The target is a phosphoglycerate mutase from Xanthomonadales bacteria. Its binding site is made mostly of loops, with a few helix and strand residues, and it mixes arginines and histidines with acidic, polar and nonpolar side chains.

Target sequence: MRELLLFRHAEAMSAGPDGRDIERPLSLHGEAQARAAGTWLAEQDAIPDAVLCSPARRAQMTADAVGKSLRVPVPQFLPAIYQATPGDLLTLVENHAPDARRVLLIGHNPGLEQLLALLTEGRSAGARGMSPATIAWIELADDALEPGHGRLRLIWSP

The starting design is a minibinder of 77 residues in three helices: NKEREKRRKEIGKLQQEVIEIYKKLTAEQQKKLKEIALAMDEIVNKEAKKNKDPKKLEELEDLKFFLVILLDKMDDP

This is the structural model for those sequences.
């Protein structure tokens, strides 16, 4: 059984140094959210085989907080996650974690919430959204990153 | 590319202006504006897959950067 944990980065500051979006750090509230998510993942014994993470500062800080609570593989920082469509995200999982049974994917909306809807509801414009630091835990039957064939095991928010 | 970096800084200023206006809107207006931005993002993604002209792809990439960052900020006000 292949598993995909979709993890939206925690709350970020409205601006980063030099006005660059990619450098926006977590807010103080976001840091608390990321710590809570890391603690929760540890409580679930949710040890991933692979971590795919956006290079955005807010995603890096979220991953770092998880690493303090849960033993994880070294994150693969993939620039393509930063502006990824749900299709891009699926391709990234297949290309960079083809043998992983449990992938932790740390990224952004709208790509993550669209992927959640695509896998669990069959279309990208589903009813579910993902607030900051939300983790959606999806179980995938043997073959597939196919629309509508993911089962939402649970969804957690801080 | 320094030209691309300059354009992205200008896009960032526009994104921030839009977000400041967005925060002053009613919840119903915010929902409608988010729906429009999502539809525009879908159009841009479809056009980028079909287009082979490097100049047109660069324009679409800038629009993608604008919309995706805007949408992410709309969800984290």
């Amino acid at each position: 059984m292949r598993e995909l944990l979709l993890f939206r980065h925690a709350e970020a500051m409205s601006a980063g140094p030099d006005g660059r979006d990619i450098e926006r750090p977590l807010s103080l509230h976001g840091e608390a959210q990321a710590r809570a998510a890391g603690t929760w993942l540890a409580e679930q014994d949710a040890i991933p085989d692979a971590v795919l993470c956006s290079p955005a500062r807010r995603a890096q800080m979220t991953a770092d907080a998880v690493g303090k609570s849960l033993r994880v593989p070294v994150p693969q920082f993939l620039p393509a996650i930063y502006q990824a469509t749900p299709g891009d995200l699926l391709t990234l999982v297949e290309n960079h974690a083809p043998d992983a049974r449990r992938v932790l994917l740390i990224g952004h909306n709208p790509g993550l919430e669209q992927l959640l809807a695509l896998l669990t509801e069959g279309r990208s414009a589903g009813a579910r959204g993902m607030s900051p630091a939300t983790i959606a835990w999806i179980e995938l039957a043997d073959d597939a990153l196919e629309p509508g064939h993911g089962r939402l095991r649970l969804i957690w928010s801080p | 590319n320094k030209e691309r970096e300059k354009r992205r800084k200008e896009i960032g200023k526009l994104q921030q202006e839009v977000i400041e206006i967005y925060k002053k809107l009613t919840a119903e207006q915010q929902k409608k504006l988010k729906e429009i931005a999502l539809a525009m993002d879908e159009i841009v993604n479809k056009e980028a897959k079909k287009n082979k002209d490097p100049k047109k792809l660069e324009e679409l990439e800038d629009l993608k950067f604008f919309l995706v960052i805007l949408l992410d900020k709309m969800d984290d006000p």

Most of the starting contacts come from the binder's third helix, where Asp72 meets the target's Arg8, His9 and Arg58, and nonpolar side chains rest against the target's Tyr82, Gln83 and Pro110. All structures and binding effects here are model predictions, and experiments might tell a different story. Each variant is compared with the working design, the best one found up to that point.

## Variant 1: E5I/K34Y

Q: What happens with E5I/K34Y, which removes a charge from each of the first two helices?

A: The variant is predicted to bind worse, so the starting design stays. Binder Glu5 forms a salt bridge with target Arg20, whereas isoleucine finds no lasting partner. Binder Lys34 pairs with target Glu113, and tyrosine replaces that bridge with a hydrogen bond while leaning on target Arg128. Losing the charge pairs probably hurts, though the two swaps cannot be separated here.

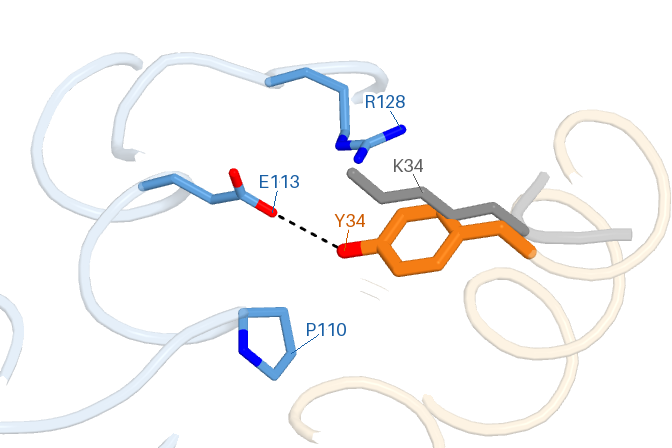
K34Y with target Pro110, Glu113 and Arg128, showing the old side chain in gray, the new one in orange and target residues in blue. Throughout, dashed lines are the polar contacts of just the one model drawn; the text counts only contacts that most of the models share.

## Variant 2: V68F

Q: How does V68F, in the third helix, fare?

A: It is predicted to bind better and becomes the working design. Valine touches only target Gln83, while phenylalanine also reaches Tyr82 and His108. The broad ring probably fills this part of the site more fully, even though binder Ile69 gives up its own contact with target Tyr82.

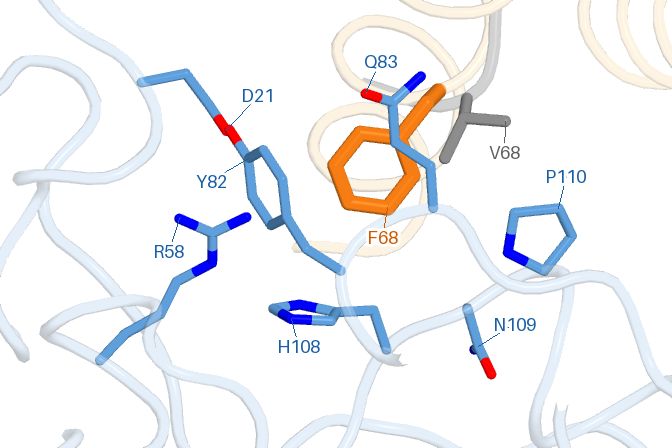
V68F among target residues including Tyr82, Gln83 and His108.

## Variant 3: K9I/K73H

Q: What comes of replacing lysines in the first and third helices with K9I/K73H?

A: Predicted binding improves, and both swaps join the working design. Binder Lys9 only grazes target Asp18 and Arg20, whereas isoleucine settles against Arg20. Binder Lys73 holds a positive charge close to target Arg24. Histidine hydrogen-bonds to that arginine instead and keeps the bond to the backbone of target Ser14.

Elsewhere, binder Arg8 gains a hydrogen bond to target Gln83, and binder Gln16 meets target Ala15. Less positive charge beside the target's arginines is a plausible reason for the gain, but neither swap can take the credit alone.

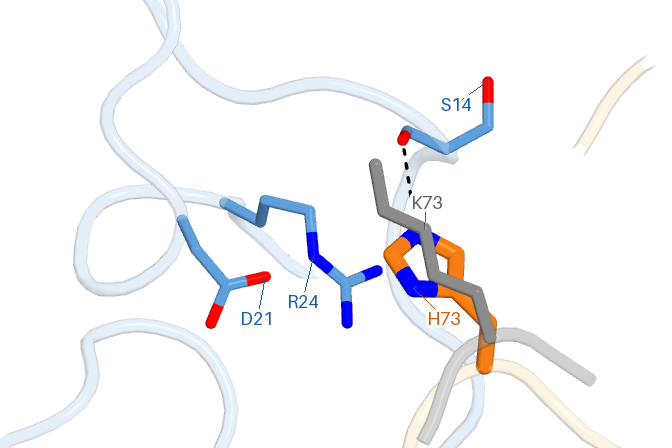
K73H with target Ser14, Asp21 and Arg24.

## Variant 4: D75Y

Q: What does D75Y do in the loop at the binder's tail?

A: This variant is predicted to bind far worse and is set aside. Aspartate rests on target Pro132, while tyrosine merely brushes target Glu11. Binder Asp72 also loses its salt bridge to target Arg8, suggesting that the bulky ring disturbs its neighbours.

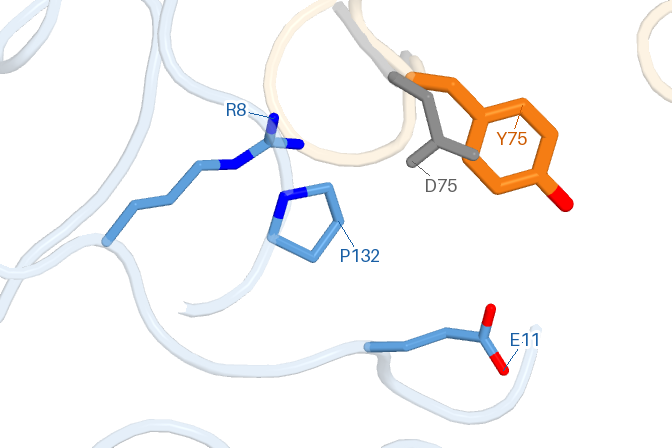
D75Y with target Arg8, Glu11 and Pro132.

## Variant 5: E5T/R8L

Q: How does the first helix take E5T/R8L?

A: Modelled binding is much worse, and neither swap is kept. Binder Glu5 loses its salt bridge to target Arg20, and binder Arg8 its hydrogen bond to target Gln83. Neither replacement makes a steady contact. Long polar side chains may be needed to reach the target from here, although either swap could account for most of the loss.

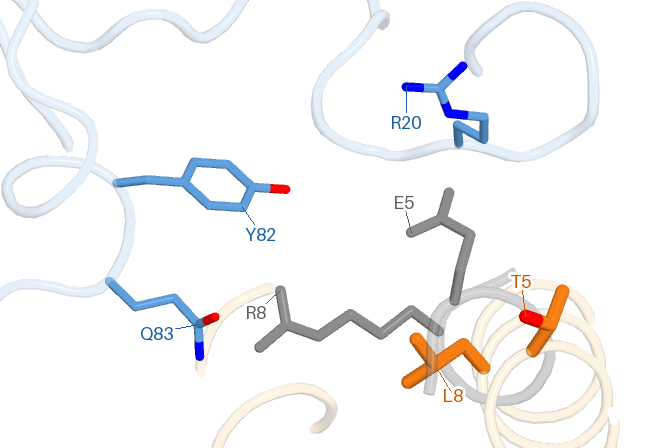
E5T/R8L with target Arg20, Tyr82 and Gln83.

## Variant 6: D72E

Q: What is the effect of D72E, which lengthens an acid in the third helix by one carbon?

A: It is predicted to bind far worse, so aspartate stays. Binder Asp72 forms salt bridges with target Arg8 and Arg58, and hydrogen bonds with target His9, His108 and the backbone of Asn109. Glutamate keeps part of this network, but trades the Arg8 bridge for one to target Arg24, loses the Asn109 bond and approaches the negative target Asp21. The pocket appears to select for length as well as charge.

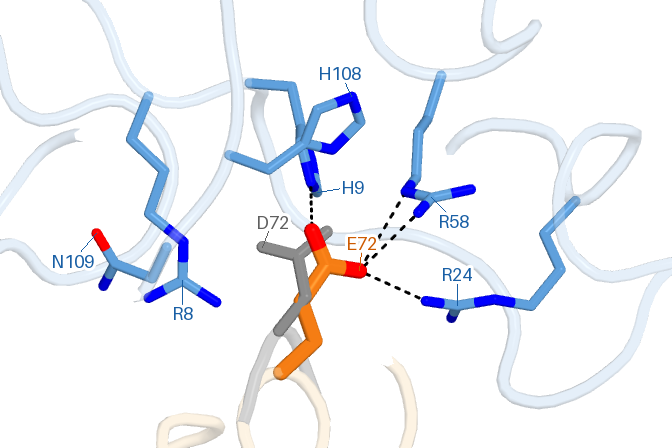
D72E with target Arg8, His9, Arg24, Arg58, His108 and Asn109.

## Variant 7: D72E/D75Y

Q: What happens when two nearby swaps are combined as D72E/D75Y?

A: The pair is expected to bind far worse than the working design and is dropped. Binder Glu72 retains the backbone bond to target Asn109 this time, but again bridges to target Arg24 in place of Arg8. Binder Tyr75 hardly reaches target Pro132, and binder His73 loses hold of target Arg24. Neither swap rescues the other.

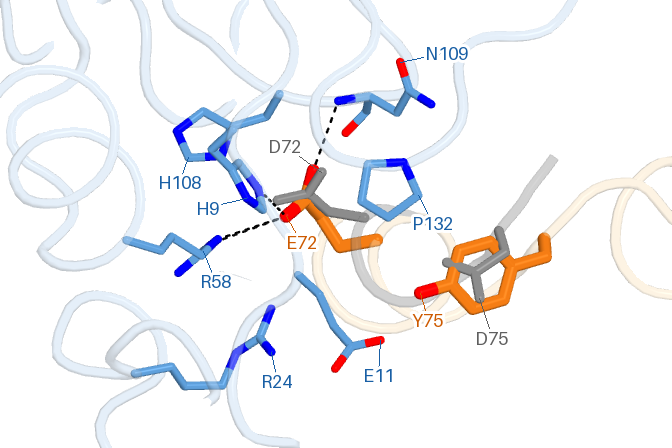
D72E/D75Y with target residues including Arg24, Arg58, Asn109 and Pro132.

## Variant 8: E42D

Q: How does shortening an acid in the second helix with E42D play out?

A: Predicted binding is about the same, and the working design keeps Glu42. Neither side chain has a lasting contact with the target, which probably explains why length matters so little here.

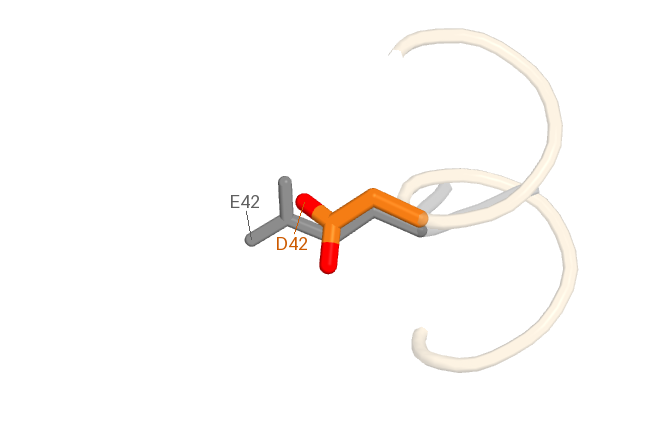
E42D, with no target residue close enough to be drawn.

## Variant 9: Q16L

Q: What does Q16L change in the first helix?

A: The variant is predicted to bind about as well, and Gln16 stays. Glutamine and leucine both lie against target Ala15. A simple contact with a methyl group seems to be served equally by either.

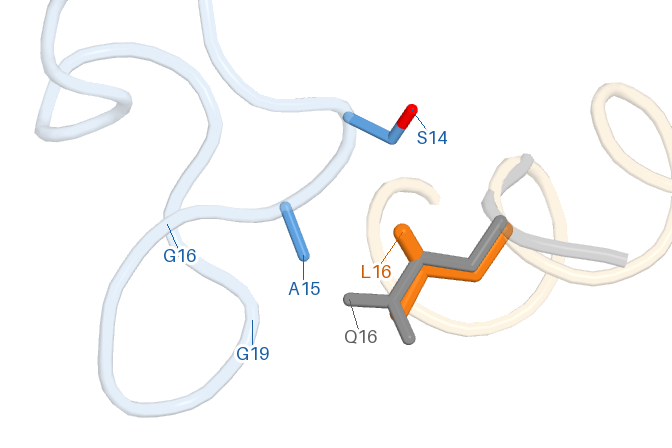
Q16L with target Ser14, Ala15, Gly16 and Gly19.

## Variant 10: K34F

Q: How does the second helix respond to K34F?

A: Computed binding is far worse, so lysine remains. Phenylalanine lies against target Arg128 but cannot replace the salt bridge to target Glu113. Together with the tyrosine in variant 1, this suggests that the charge pair is worth more here than an aromatic contact.

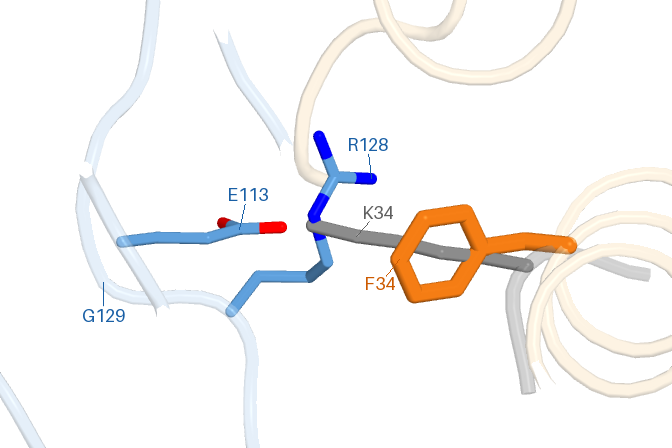
K34F with target Glu113, Arg128 and Gly129.

## Variant 11: F68I

Q: What follows when F68I exchanges a ring in the third helix for a branched side chain?

A: The variant is predicted to bind much worse and is discarded. Isoleucine touches target Gln83 and Pro110 but misses Tyr82 and His108, both of which phenylalanine reaches. As with the original valine, being hydrophobic appears insufficient without the ring's size and shape.

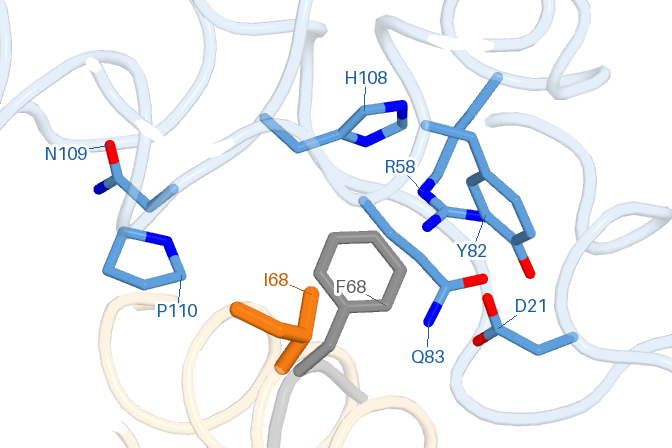
F68I among target residues including Tyr82, Gln83, His108 and Pro110.

## Variant 12: H73Y

Q: What does H73Y do at the end of the third helix?

A: Predicted binding is essentially unchanged, and histidine is retained. Tyrosine still rests on target Ser14, but gives up the hydrogen bond to its backbone and the contacts with target Arg24. Those interactions therefore look dispensable. Any advantage over the original lysine may lie in avoiding a positive charge.

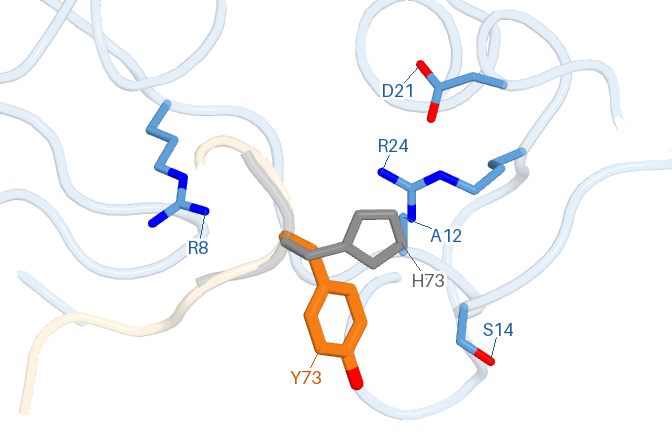
H73Y with target residues including Ser14, Asp21 and Arg24.

## Variant 13: D41W/D75Y

Q: What comes of D41W/D75Y, which puts aromatics in the second helix and the tail?

A: It is predicted to bind far worse, and both swaps are dropped. Binder Asp41 scarcely meets the target, while tryptophan sits against target Pro110. Binder Tyr75 leaves target Pro132 for Arg8, Asn109, Pro110 and Glu113. Meanwhile, binder Lys34 loses its bridge to target Glu113, and binder Asp72 its hydrogen bond to target His108. The new contacts seem to displace more valuable ones.

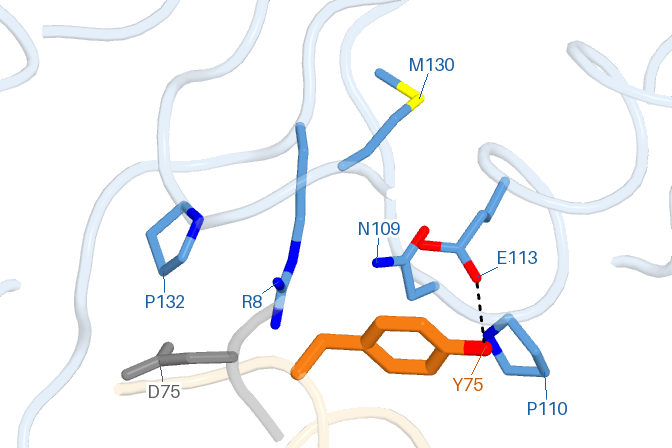
D75Y with target residues including Arg8, Asn109, Pro110 and Glu113.

## Variant 14: F68Q

Q: How does the polar swap F68Q fare in the third helix?

A: Binding is predicted to be far worse, so phenylalanine stays. Glutamine hydrogen-bonds to the backbone of target Tyr82 and touches Gln83 and Pro110, but lacks the ring's packing against Tyr82 and His108. The added bond apparently cannot make up for that.

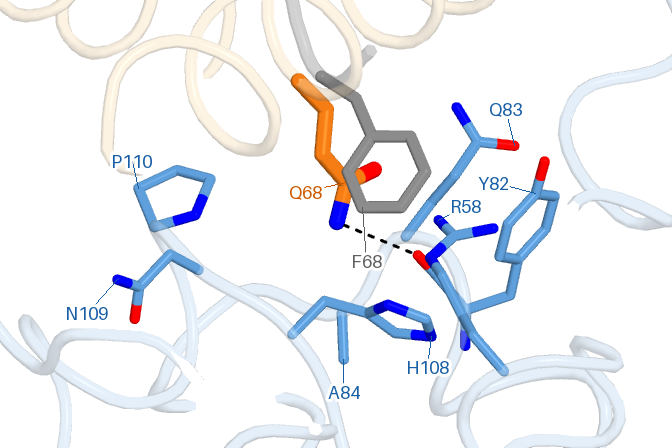
F68Q among target residues including Tyr82, Gln83, His108 and Pro110.

## Variant 15: F68K

Q: What happens when F68K puts a positive charge at the same position?

A: This variant is predicted to bind far worse and is not kept. The binder cannot be placed reliably on the target, so there are no new contacts to interpret. One possibility is that a charge is poorly tolerated where the ring meets target Tyr82, Gln83 and His108.

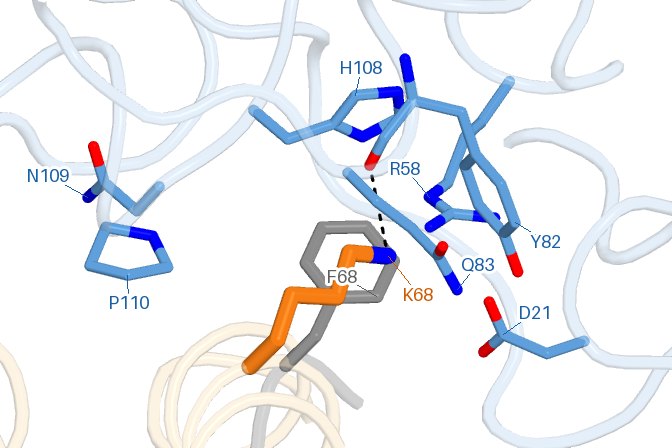
F68K with target residues including Arg58, Tyr82, Gln83 and His108.

## Variant 16: K34F/D41W

Q: What is the effect of K34F/D41W, both in the second helix?

A: The pair is predicted to bind worse, leaving the working design in place. Binder Phe34 again trades the bridge to target Glu113 for contact with Arg128. Binder Trp41 rests on target Pro110 and hydrogen-bonds to Gln114, both of which aspartate only skims. The loss is smaller than with K34F alone, so tryptophan may compensate in part, though it is not tested by itself.

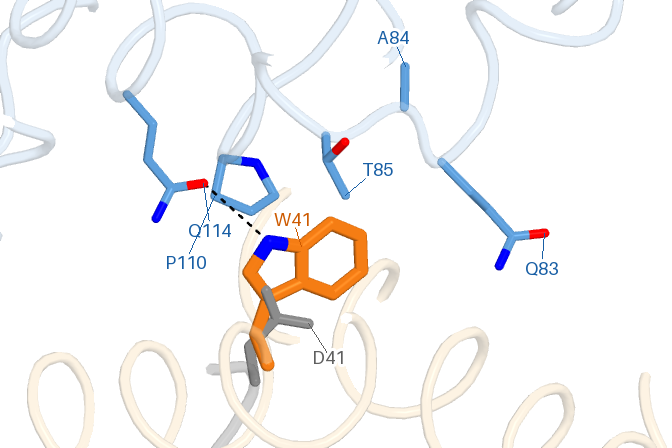
D41W with target residues including Thr85, Pro110 and Gln114.

## Variant 17: N45Y

Q: What does N45Y do farther along the second helix?

A: Modelled binding is far worse, and asparagine stays. Binder Asn45 makes only glancing contact with target Thr85, and the tyrosine variant has no trustworthy bound arrangement. The contacts do not explain the size of the loss.

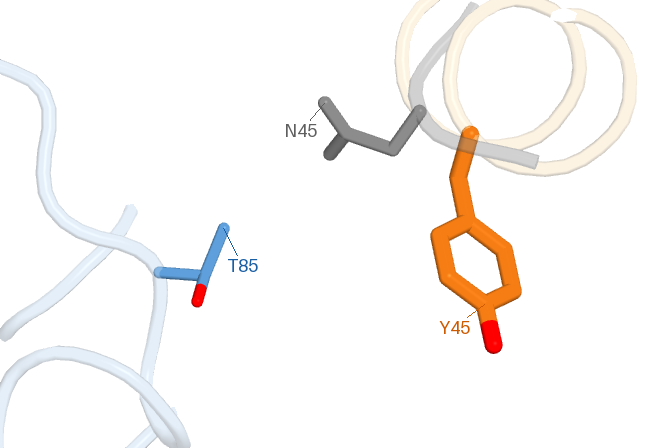
N45Y laid onto the earlier design's pose, with target Thr85.

## What this target wants

The best design is variant 3, which carries K9I/V68F/K73H and is predicted to bind far better than the start, with a confidently modelled interface.

Final sequence: NKEREKRRIEIGKLQQEVIEIYKKLTAEQQKKLKEIALAMDEIVNKEAKKNKDPKKLEELEDLKFFLFILLDHMDDP

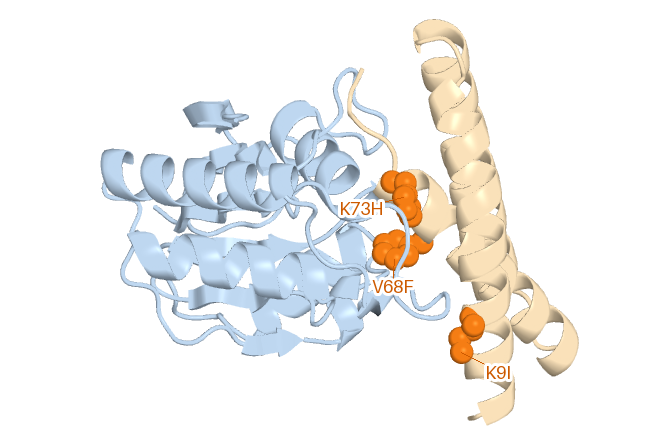
The whole final complex, with the target in pale blue, the binder in pale orange and side chains that differ from the start as orange spheres.

The predictions favor an interface centred on the binder's third helix. Position 68 does best with phenylalanine against target Tyr82, Gln83 and His108, ahead of valine, isoleucine, glutamine and lysine. Position 72 favors the short acid aspartate among the target's arginines and histidines. Binder Phe65, Ile69 and Leu71 supply surrounding packing, though no swap tests them.

Around that core, the predictions favor keeping binder Lys34 opposite target Glu113, and binder Glu5 and Arg8, judged together, opposite target Arg20 and Gln83. Binder Ile9 and His73 jointly do better than lysines beside the target's arginines, and tyrosine serves about equally at 73. Binder positions 16 and 42 tolerate the swaps tried.

The changes to avoid in the binder are removing the ring at 68, lengthening the acid at 72, replacing the charge at 34 with an aromatic, and placing tyrosine at 45 or 75.